# Side-chain substitutions in a minibinder designed against CheY

The target is the chemotaxis protein CheY from Acidobacteriota, a response regulator of the kind that relays signals to the bacterial flagellar motor. The site consists of one face of a helix, partly hydrophobic and partly charged, together with the loops beside it. The binder is a helical minibinder of 83 residues. All structures and binding outcomes described here are computed by a model, and none has been measured.

Target sequence: MPRILVIDDSALMREVLGRHLEKAGFDVEAWMPDSVFEVSERLAATKPDLVLCDYQMPGVNGLSVAKMALKADPRPKVVVLTAFRDPEIEANLKKFGVARVLHKPLKAAPLIEALQEILQASSA

Starting binder sequence: NNSENEDDDERFFEKVIKFVKEQGLDLSGVDLNSGKSLASKIRALMEFIEAYIKKSDDKEMAMRLVRKHHRLEKIYERLKRQQ

The predicted pose of the binder on its target:
């Protein structure tokens, strides 16, 4: 069962994603770090196959979180959610190895399909 | 600017009210009295959304409502800090 770590500052979003992604066949943990420096320890403990990370979070830089996640061993796939359509931000995220940038608003079914595609591609 | 922010906040609140009504959800138990502060009305709407999501299996509606709830929450926190 693929393991997903969800990083989002909305407690309700963490609950909703946890419930729906688990029903889709994922093992989900959802979390909001107090600082980017907590990310390494959480990834070592969780060892997720994928990190689904919101870009805009108060007090925590989403780019920094993604970069810390990409340094983990084992290295997860990293997917970033953003409300912004800014080519420079997307280019920077891709430059650091982010597998995909998804733009809000998201529908549940397309989100689940995208995550399945990303995790299946890694098994090839 | 503060004046544009207040207009934007009220406009977003009204959009969420309209959206909820258009989806056929019953707001009759939500206290939206015109004499209440915007912060109080937003808190009431957020509580309604939280209760709906707990009871519902409609994952697409849940995703739509959680986005609105999150923006309402940010507005609420800002308004409370200004008191």

In the starting design, the binder's second helix places Glu50 and Ile53 against target Leu12, and Ile53 also reaches Val16 and Arg19. The third helix supplies the rest of the interface. Its Lys59 and Glu60 lie near target Ala108, and its Ala62, Met63 and Val66 cover the hydrophobic patch formed by target Leu12, Met13, Val16 and Leu17. Farther along, binder Arg67, His69 and His70 meet target Pro105, Leu12 and Ser10, respectively.

Each candidate carries one substitution in the binder and is compared with the reference, the best design up to that point. A substitution is carried forward only when its candidate comes out ahead.

## Serine in place of Val66

With serine in place of Val66, the candidate comes out behind in the prediction. The valine projects from the third helix onto target Leu12 and Met13, whereas the serine variant cannot be placed reliably on the target. A small hydroxyl-bearing side chain is probably a poor cover for these two hydrophobic residues.

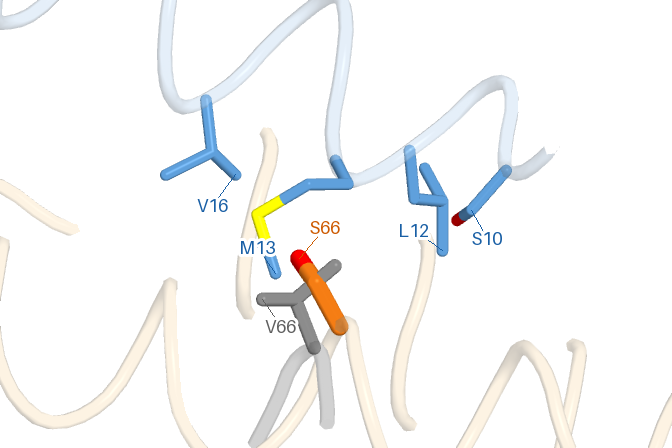
Serine (orange, the new side chain) in place of Val66 (gray, the old), with target Ser10, Leu12, Met13 and Val16 in blue. Each close-up shows one of several predicted models, with close polar atoms joined by dashes; some don't hold up in repeat predictions, and the text doesn't count them.

## Glutamine in place of His69

Glutamine in place of His69 puts the candidate behind the reference. The histidine, on the third helix, rests against target Leu12, and with glutamine the model settles on no dependable arrangement of the complex. Glutamine can mimic some of histidine's hydrogen bonding, but it lacks the flat ring that may suit the leucine surface.

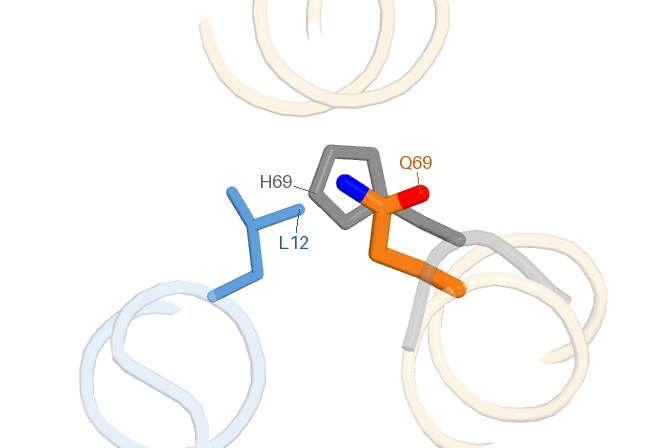
Glutamine in place of His69, shown with target Leu12.

## Aspartate in place of Glu60

Aspartate in place of Glu60 comes out about level, so glutamate stays. Near the start of the third helix, the glutamate touches target Ala108 and hydrogen-bonds to the backbone of Ala108 and Ala109. The shorter aspartate keeps the Ala108 bond and lies against target Lys107, while binder Met63 loses contact with target Val16. Either acidic side chain appears acceptable here.

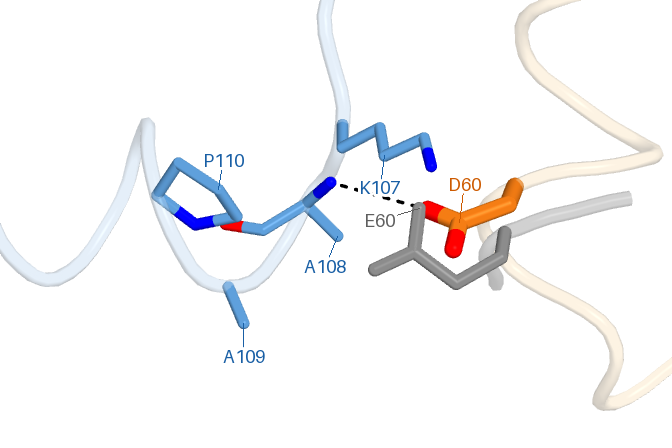
Aspartate in place of Glu60, with target Lys107, Ala108, Ala109 and Pro110.

## Aspartate in place of His70

The candidate with aspartate in place of His70 falls behind in the prediction. This third-helix histidine lies against Ser10 in a target loop, and the variant has no trustworthy modelled position. Because target Asp9 is adjacent, repulsion between carboxylates may add to the cost of losing the ring.

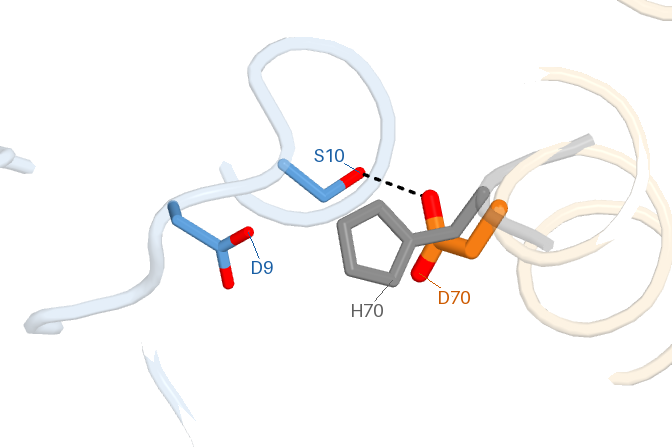
Aspartate in place of His70, beside target Asp9 and Ser10.

## Leucine in place of Ile53

Leucine in place of Ile53 comes out behind. From the second helix, isoleucine contacts target Leu12 and Val16, and its backbone hydrogen-bonds to Arg19. How the leucine variant would sit is left uncertain. The two residues are isomers of similar hydrophobicity, which suggests that the difficulty lies in how their bulk fits the available space.

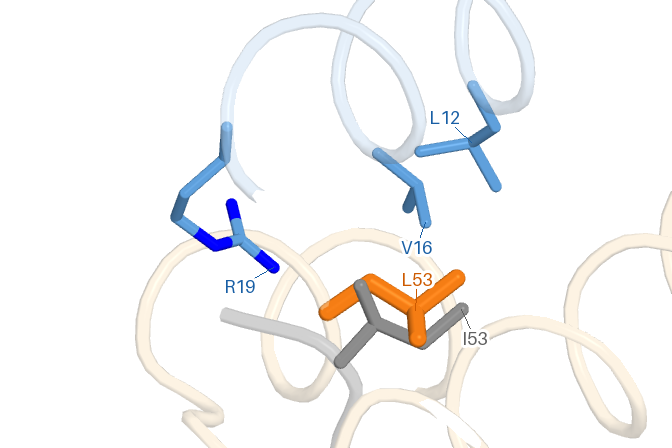
Leucine in place of Ile53, with target Leu12, Val16 and Arg19.

## Methionine in place of Arg67

With methionine in place of Arg67, the candidate comes out ahead in the prediction and becomes the reference. Arginine at this third-helix position touches only target Pro105, while methionine keeps that contact and adds Met13 and Lys104. A flexible, uncharged chain plausibly fits these nonpolar surfaces better, and it avoids bringing a positive charge near the target lysine.

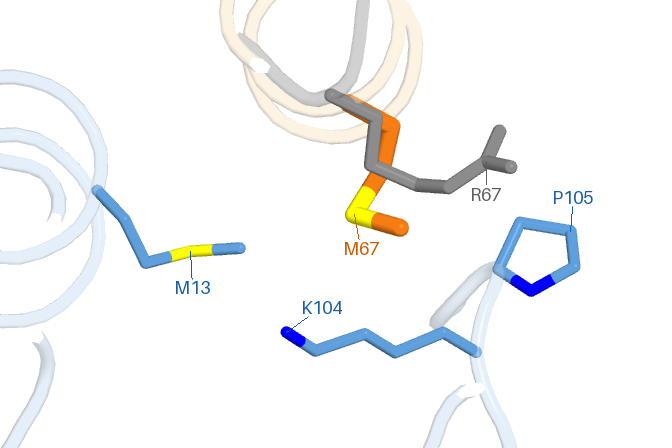
Methionine in place of Arg67, among target Met13, Lys104 and Pro105.

## Alanine in place of Ile53

Alanine in place of Ile53 moves the candidate far ahead, and it joins Met67 in the reference. Where isoleucine leans on target Leu12 and Val16 and bonds through its backbone to Arg19, alanine only grazes Val16 and Arg19. Binder Ala62 and Met63 also lose contact with Val16. However, neighbouring binder Lys54 now lies against target Leu12 and Glu15 and forms a salt bridge with the latter. Removing bulk may let the second helix settle more favourably, so a residue that touches less can still improve the predicted interface.

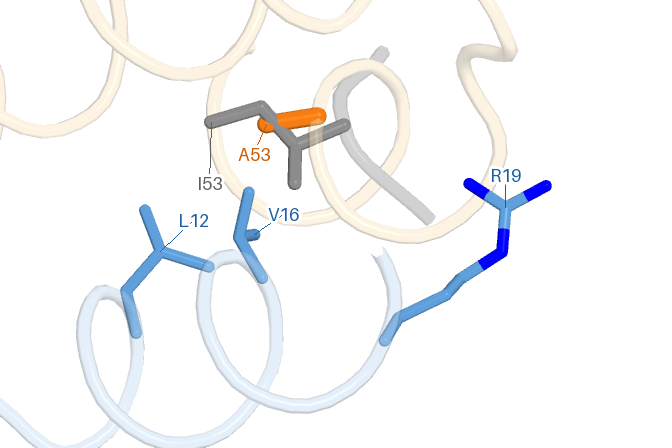
Alanine in place of Ile53, with target Leu12, Val16 and Arg19.

## Aspartate in place of His69

Aspartate in place of His69 leaves the candidate far behind the reference. The histidine contacts target Leu12, and the model offers no reliable complex for the variant. A short, charged side chain is costly to remove from water and would probably gain little from a leucine in return.

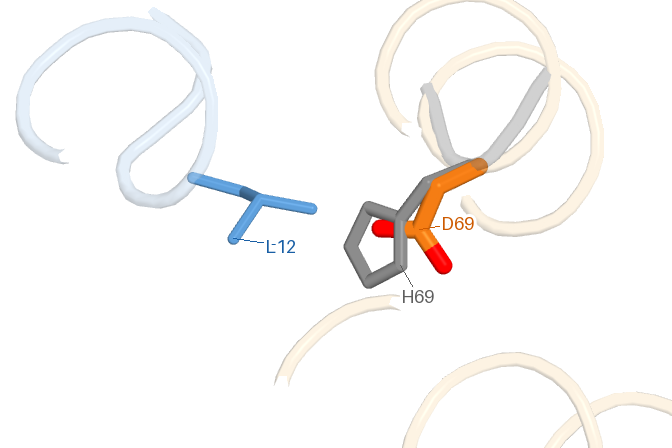
Aspartate in place of His69, with the variant laid onto the earlier design's pose beside target Leu12.

## Asparagine in place of Ala53

The prediction puts asparagine in place of Ala53 far behind. Unlike the lightly touching alanine, asparagine sits against target Val16 and restores the backbone hydrogen bond to Arg19, and binder Ala62 regains Val16. Meanwhile, binder Glu50 and Lys54 lose their packing against target Leu12, and Lys54 its packing against Glu15. This partial return to the isoleucine pattern supports the inference that a larger residue here keeps its neighbours from their best positions.

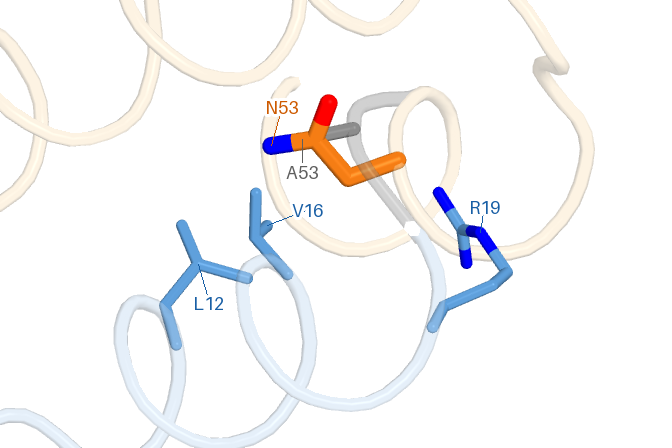
Asparagine in place of Ala53, with target Leu12, Val16 and Arg19.

## Glutamine in place of Asp57

With glutamine in place of Asp57, the candidate comes out behind. The aspartate, in the loop between the second and third helices, forms salt bridges with target Arg19 and Lys23, whereas neutral glutamine merely brushes Lys23. Elsewhere, binder Ala53 gains a backbone bond to target Arg19, binder Met63 reaches His20, and binder Lys59 leaves Ile112. The gains apparently do not make up for the lost charge pairing.

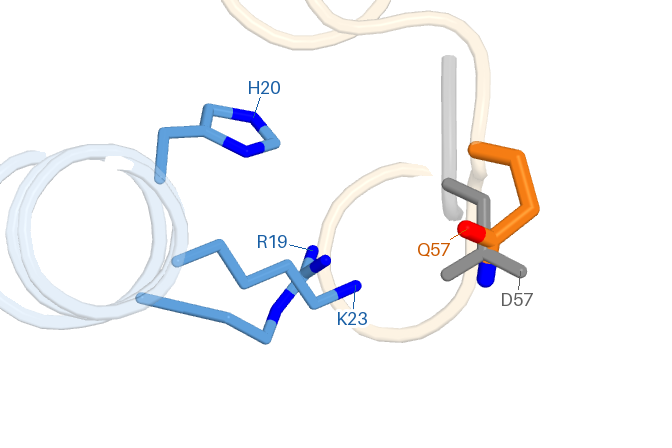
Glutamine in place of Asp57, with target Arg19, His20 and Lys23.

## Isoleucine in place of Val66

Isoleucine in place of Val66 finishes behind the reference. Both side chains contact target Leu12, Met13 and Val16, and binder Ala53 gains a backbone bond to target Arg19, so the contacts do not explain the result. Taken with serine, it may mean that the position needs a hydrophobic residue of about valine's size.

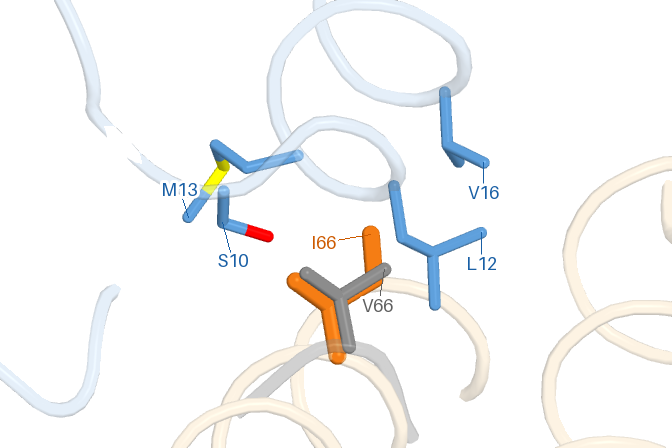
Isoleucine in place of Val66, with target Ser10, Leu12, Met13 and Val16.

## Phenylalanine in place of Lys54

The candidate carrying phenylalanine in place of Lys54 comes out far behind in the prediction. Lysine lays its chain along target Leu12 and Glu15 and pairs its charge with the glutamate. The variant yields no convincing placement, perhaps because a rigid aromatic ring is too bulky here and offers Glu15 no polar partner.

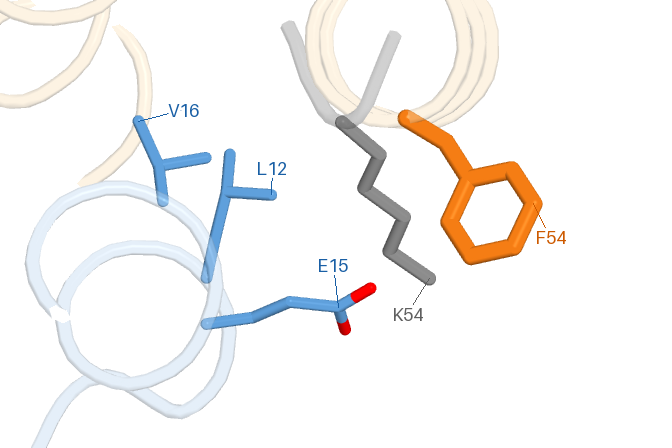
Phenylalanine in place of Lys54, overlaid on the earlier design's pose with target Leu12, Glu15 and Val16.

## Isoleucine in place of His69

Isoleucine in place of His69 falls far behind. Although it might seem a natural partner for target Leu12, which the histidine touches, the variant's position on the target is unresolved. Since glutamine and aspartate also trail, the preference seems to be for histidine's particular shape or mixed polarity, which hydrophobicity alone does not replace.

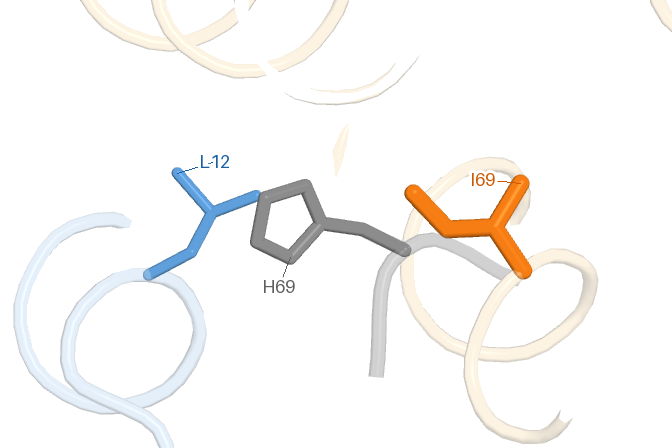
Isoleucine in place of His69, superimposed on the earlier design's pose with target Leu12.

## Valine in place of Glu60

With valine in place of Glu60, the candidate ends far behind the reference. Glutamate contacts target Lys107 and Ala108 and hydrogen-bonds to the backbone of Ala108 and Ala109, while no secure complex is modelled with valine. Unlike the tolerated aspartate, valine has no side-chain hydrogen-bond acceptor and no negative charge, and either absence could matter.

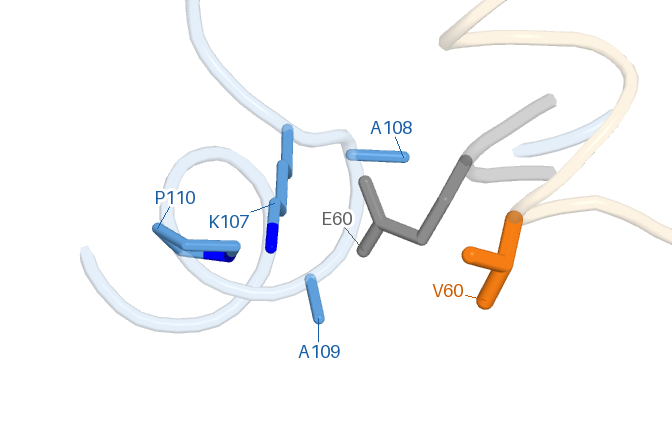
Valine in place of Glu60, with target Lys107, Ala108, Ala109 and Pro110.

## Leucine in place of Lys59

Leucine in place of Lys59 comes out ahead in the prediction and is carried forward with Ala53 and Met67. At the start of the third helix, it keeps lysine's contacts with target His20 and Ala108 but not Ile112. Binder Ser56 gains a backbone hydrogen bond to target His20. Binder Glu60 gives up its bond and packing with target Ala108 and meets Pro105 and Leu106, and binder Lys54 loses its salt bridge to Glu15. Leucine may suit a position that uses mainly the nonpolar part of lysine, although the wider rearrangement could also contribute.

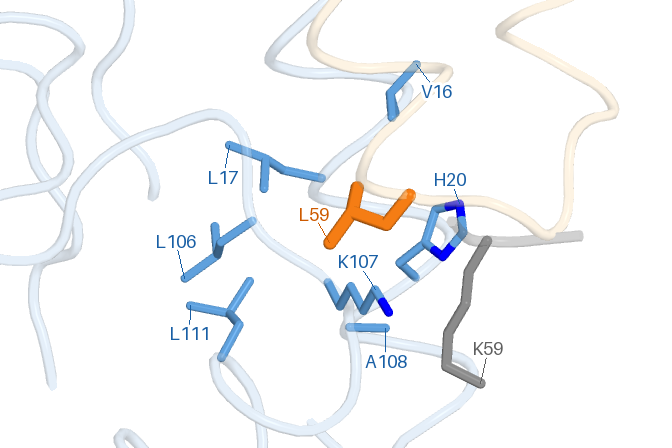
Leucine in place of Lys59, with target Val16, Leu17, His20, Leu106, Lys107, Ala108 and Leu111.

## Leucine in place of Met67

Leucine in place of Met67 runs roughly even with the reference, which keeps methionine. In this background methionine touches target Lys104 and Pro105, while leucine touches Met13, Ala83 and Lys104. The position seems to accept either hydrophobic side chain, each covering a somewhat different part of the surface.

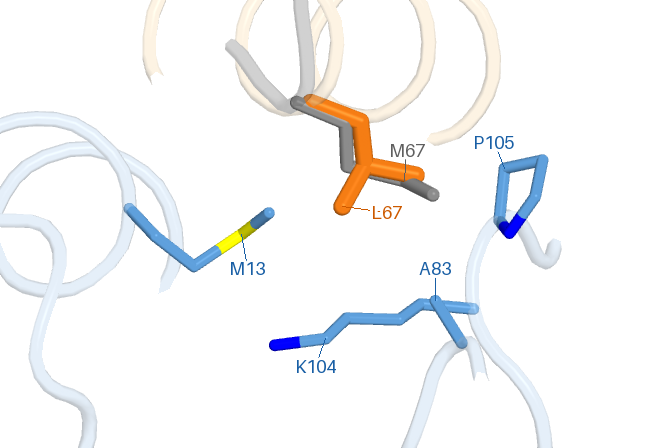
Leucine in place of Met67, with target Met13, Ala83, Lys104 and Pro105.

## Arginine in place of Met63

Arginine in place of Met63 puts the candidate far behind. The methionine reaches from the third helix between Met13 and Leu17 of the target helix and Lys104, Pro105 and Leu106 of the adjoining loop. The model cannot position the arginine variant with confidence, probably because this largely nonpolar groove would have to bury a bulky charged group.

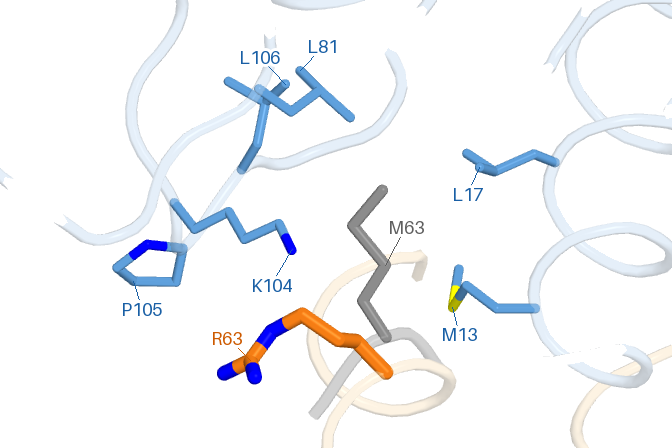
Arginine in place of Met63, with target Met13, Leu17, Leu81, Lys104, Pro105 and Leu106.

## Lysine in place of Glu47

With lysine in place of Glu47, the prediction is essentially unchanged, and glutamate is retained. Neither residue makes a lasting contact with the target from this second-helix position, which may be why reversing the charge is tolerated. Binder Lys54 regains its salt bridge to target Glu15 without evident benefit.

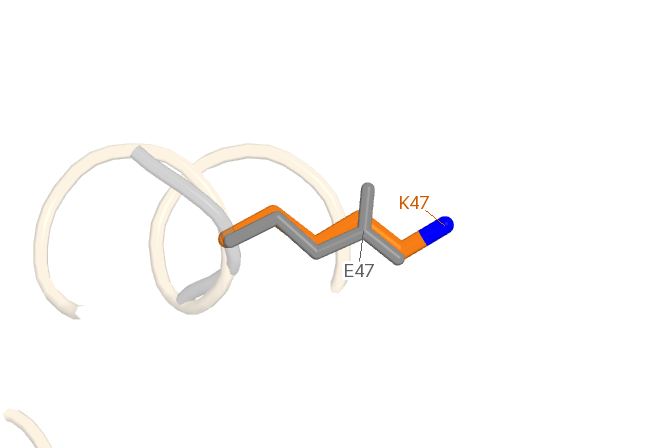
Lysine in place of Glu47, with no target residue near enough to be drawn.

## Glutamine in place of Lys54

Glutamine in place of Lys54 comes out about level and is not adopted. Lysine contacts target Leu12 and Glu15, whereas glutamine leaves Leu12, stays against Glu15 and hydrogen-bonds to it. Both bond through their backbone to target Arg19. Set beside phenylalanine, this suggests that a flexible chain with a polar tip matters more than positive charge.

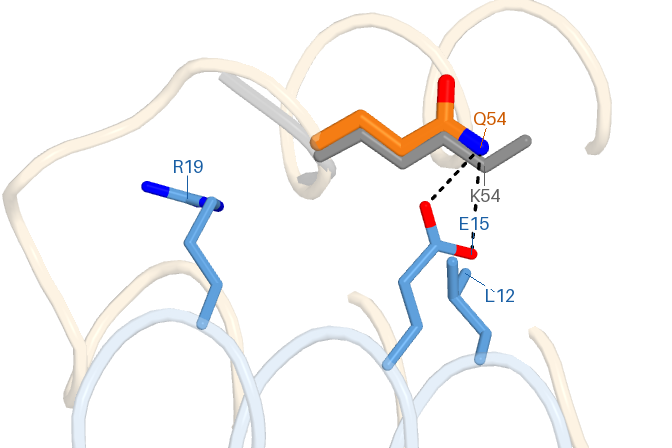
Glutamine in place of Lys54, with target Leu12, Glu15 and Arg19.

## Alanine, leucine and methionine at positions 53, 59 and 67

The best design of the series has alanine in place of Ile53, leucine in place of Lys59 and methionine in place of Arg67. It comes out far ahead of the starting design in the prediction, and its interface is modelled with confidence.

Final binder sequence: NNSENEDDDERFFEKVIKFVKEQGLDLSGVDLNSGKSLASKIRALMEFIEAYAKKSDDLEMAMRLVMKHHRLEKIYERLKRQQ

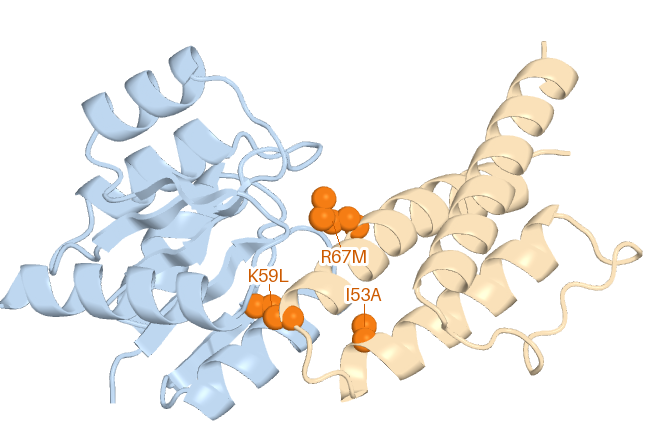
The whole final complex, with the target in pale blue, the binder in pale orange and the side chains that differ from the start as orange spheres.

## What this target wants from a binder

The predictions favour a nonpolar face on the binder's third helix. Met63 occupies the groove between the target's helix and its Pro105 loop, Val66 covers target Leu12 and Met13, Leu59 meets target His20 and Ala108, and methionine or leucine at position 67 lies against target Lys104. Histidine is preferred to every alternative tried at binder positions 69 and 70, the first beside target Leu12 and the second touching Ser10 and hydrogen-bonding to Asp9.

Around this face, the predictions favour polar partners: binder Asp57 for target Arg19 and Lys23, an acidic residue at position 60 near target Lys107, and lysine or glutamine at position 54 for target Glu15. Binder position 53 does best when small, with alanine preferred even though larger residues touch more of the target.

The changes to avoid, on the same computed evidence, are arginine at binder positions 63 and 67, added bulk at 53, serine or isoleucine at 66, loss of either histidine, removal of the charge at 57, and hydrophobic replacements such as phenylalanine at 54 or valine at 60.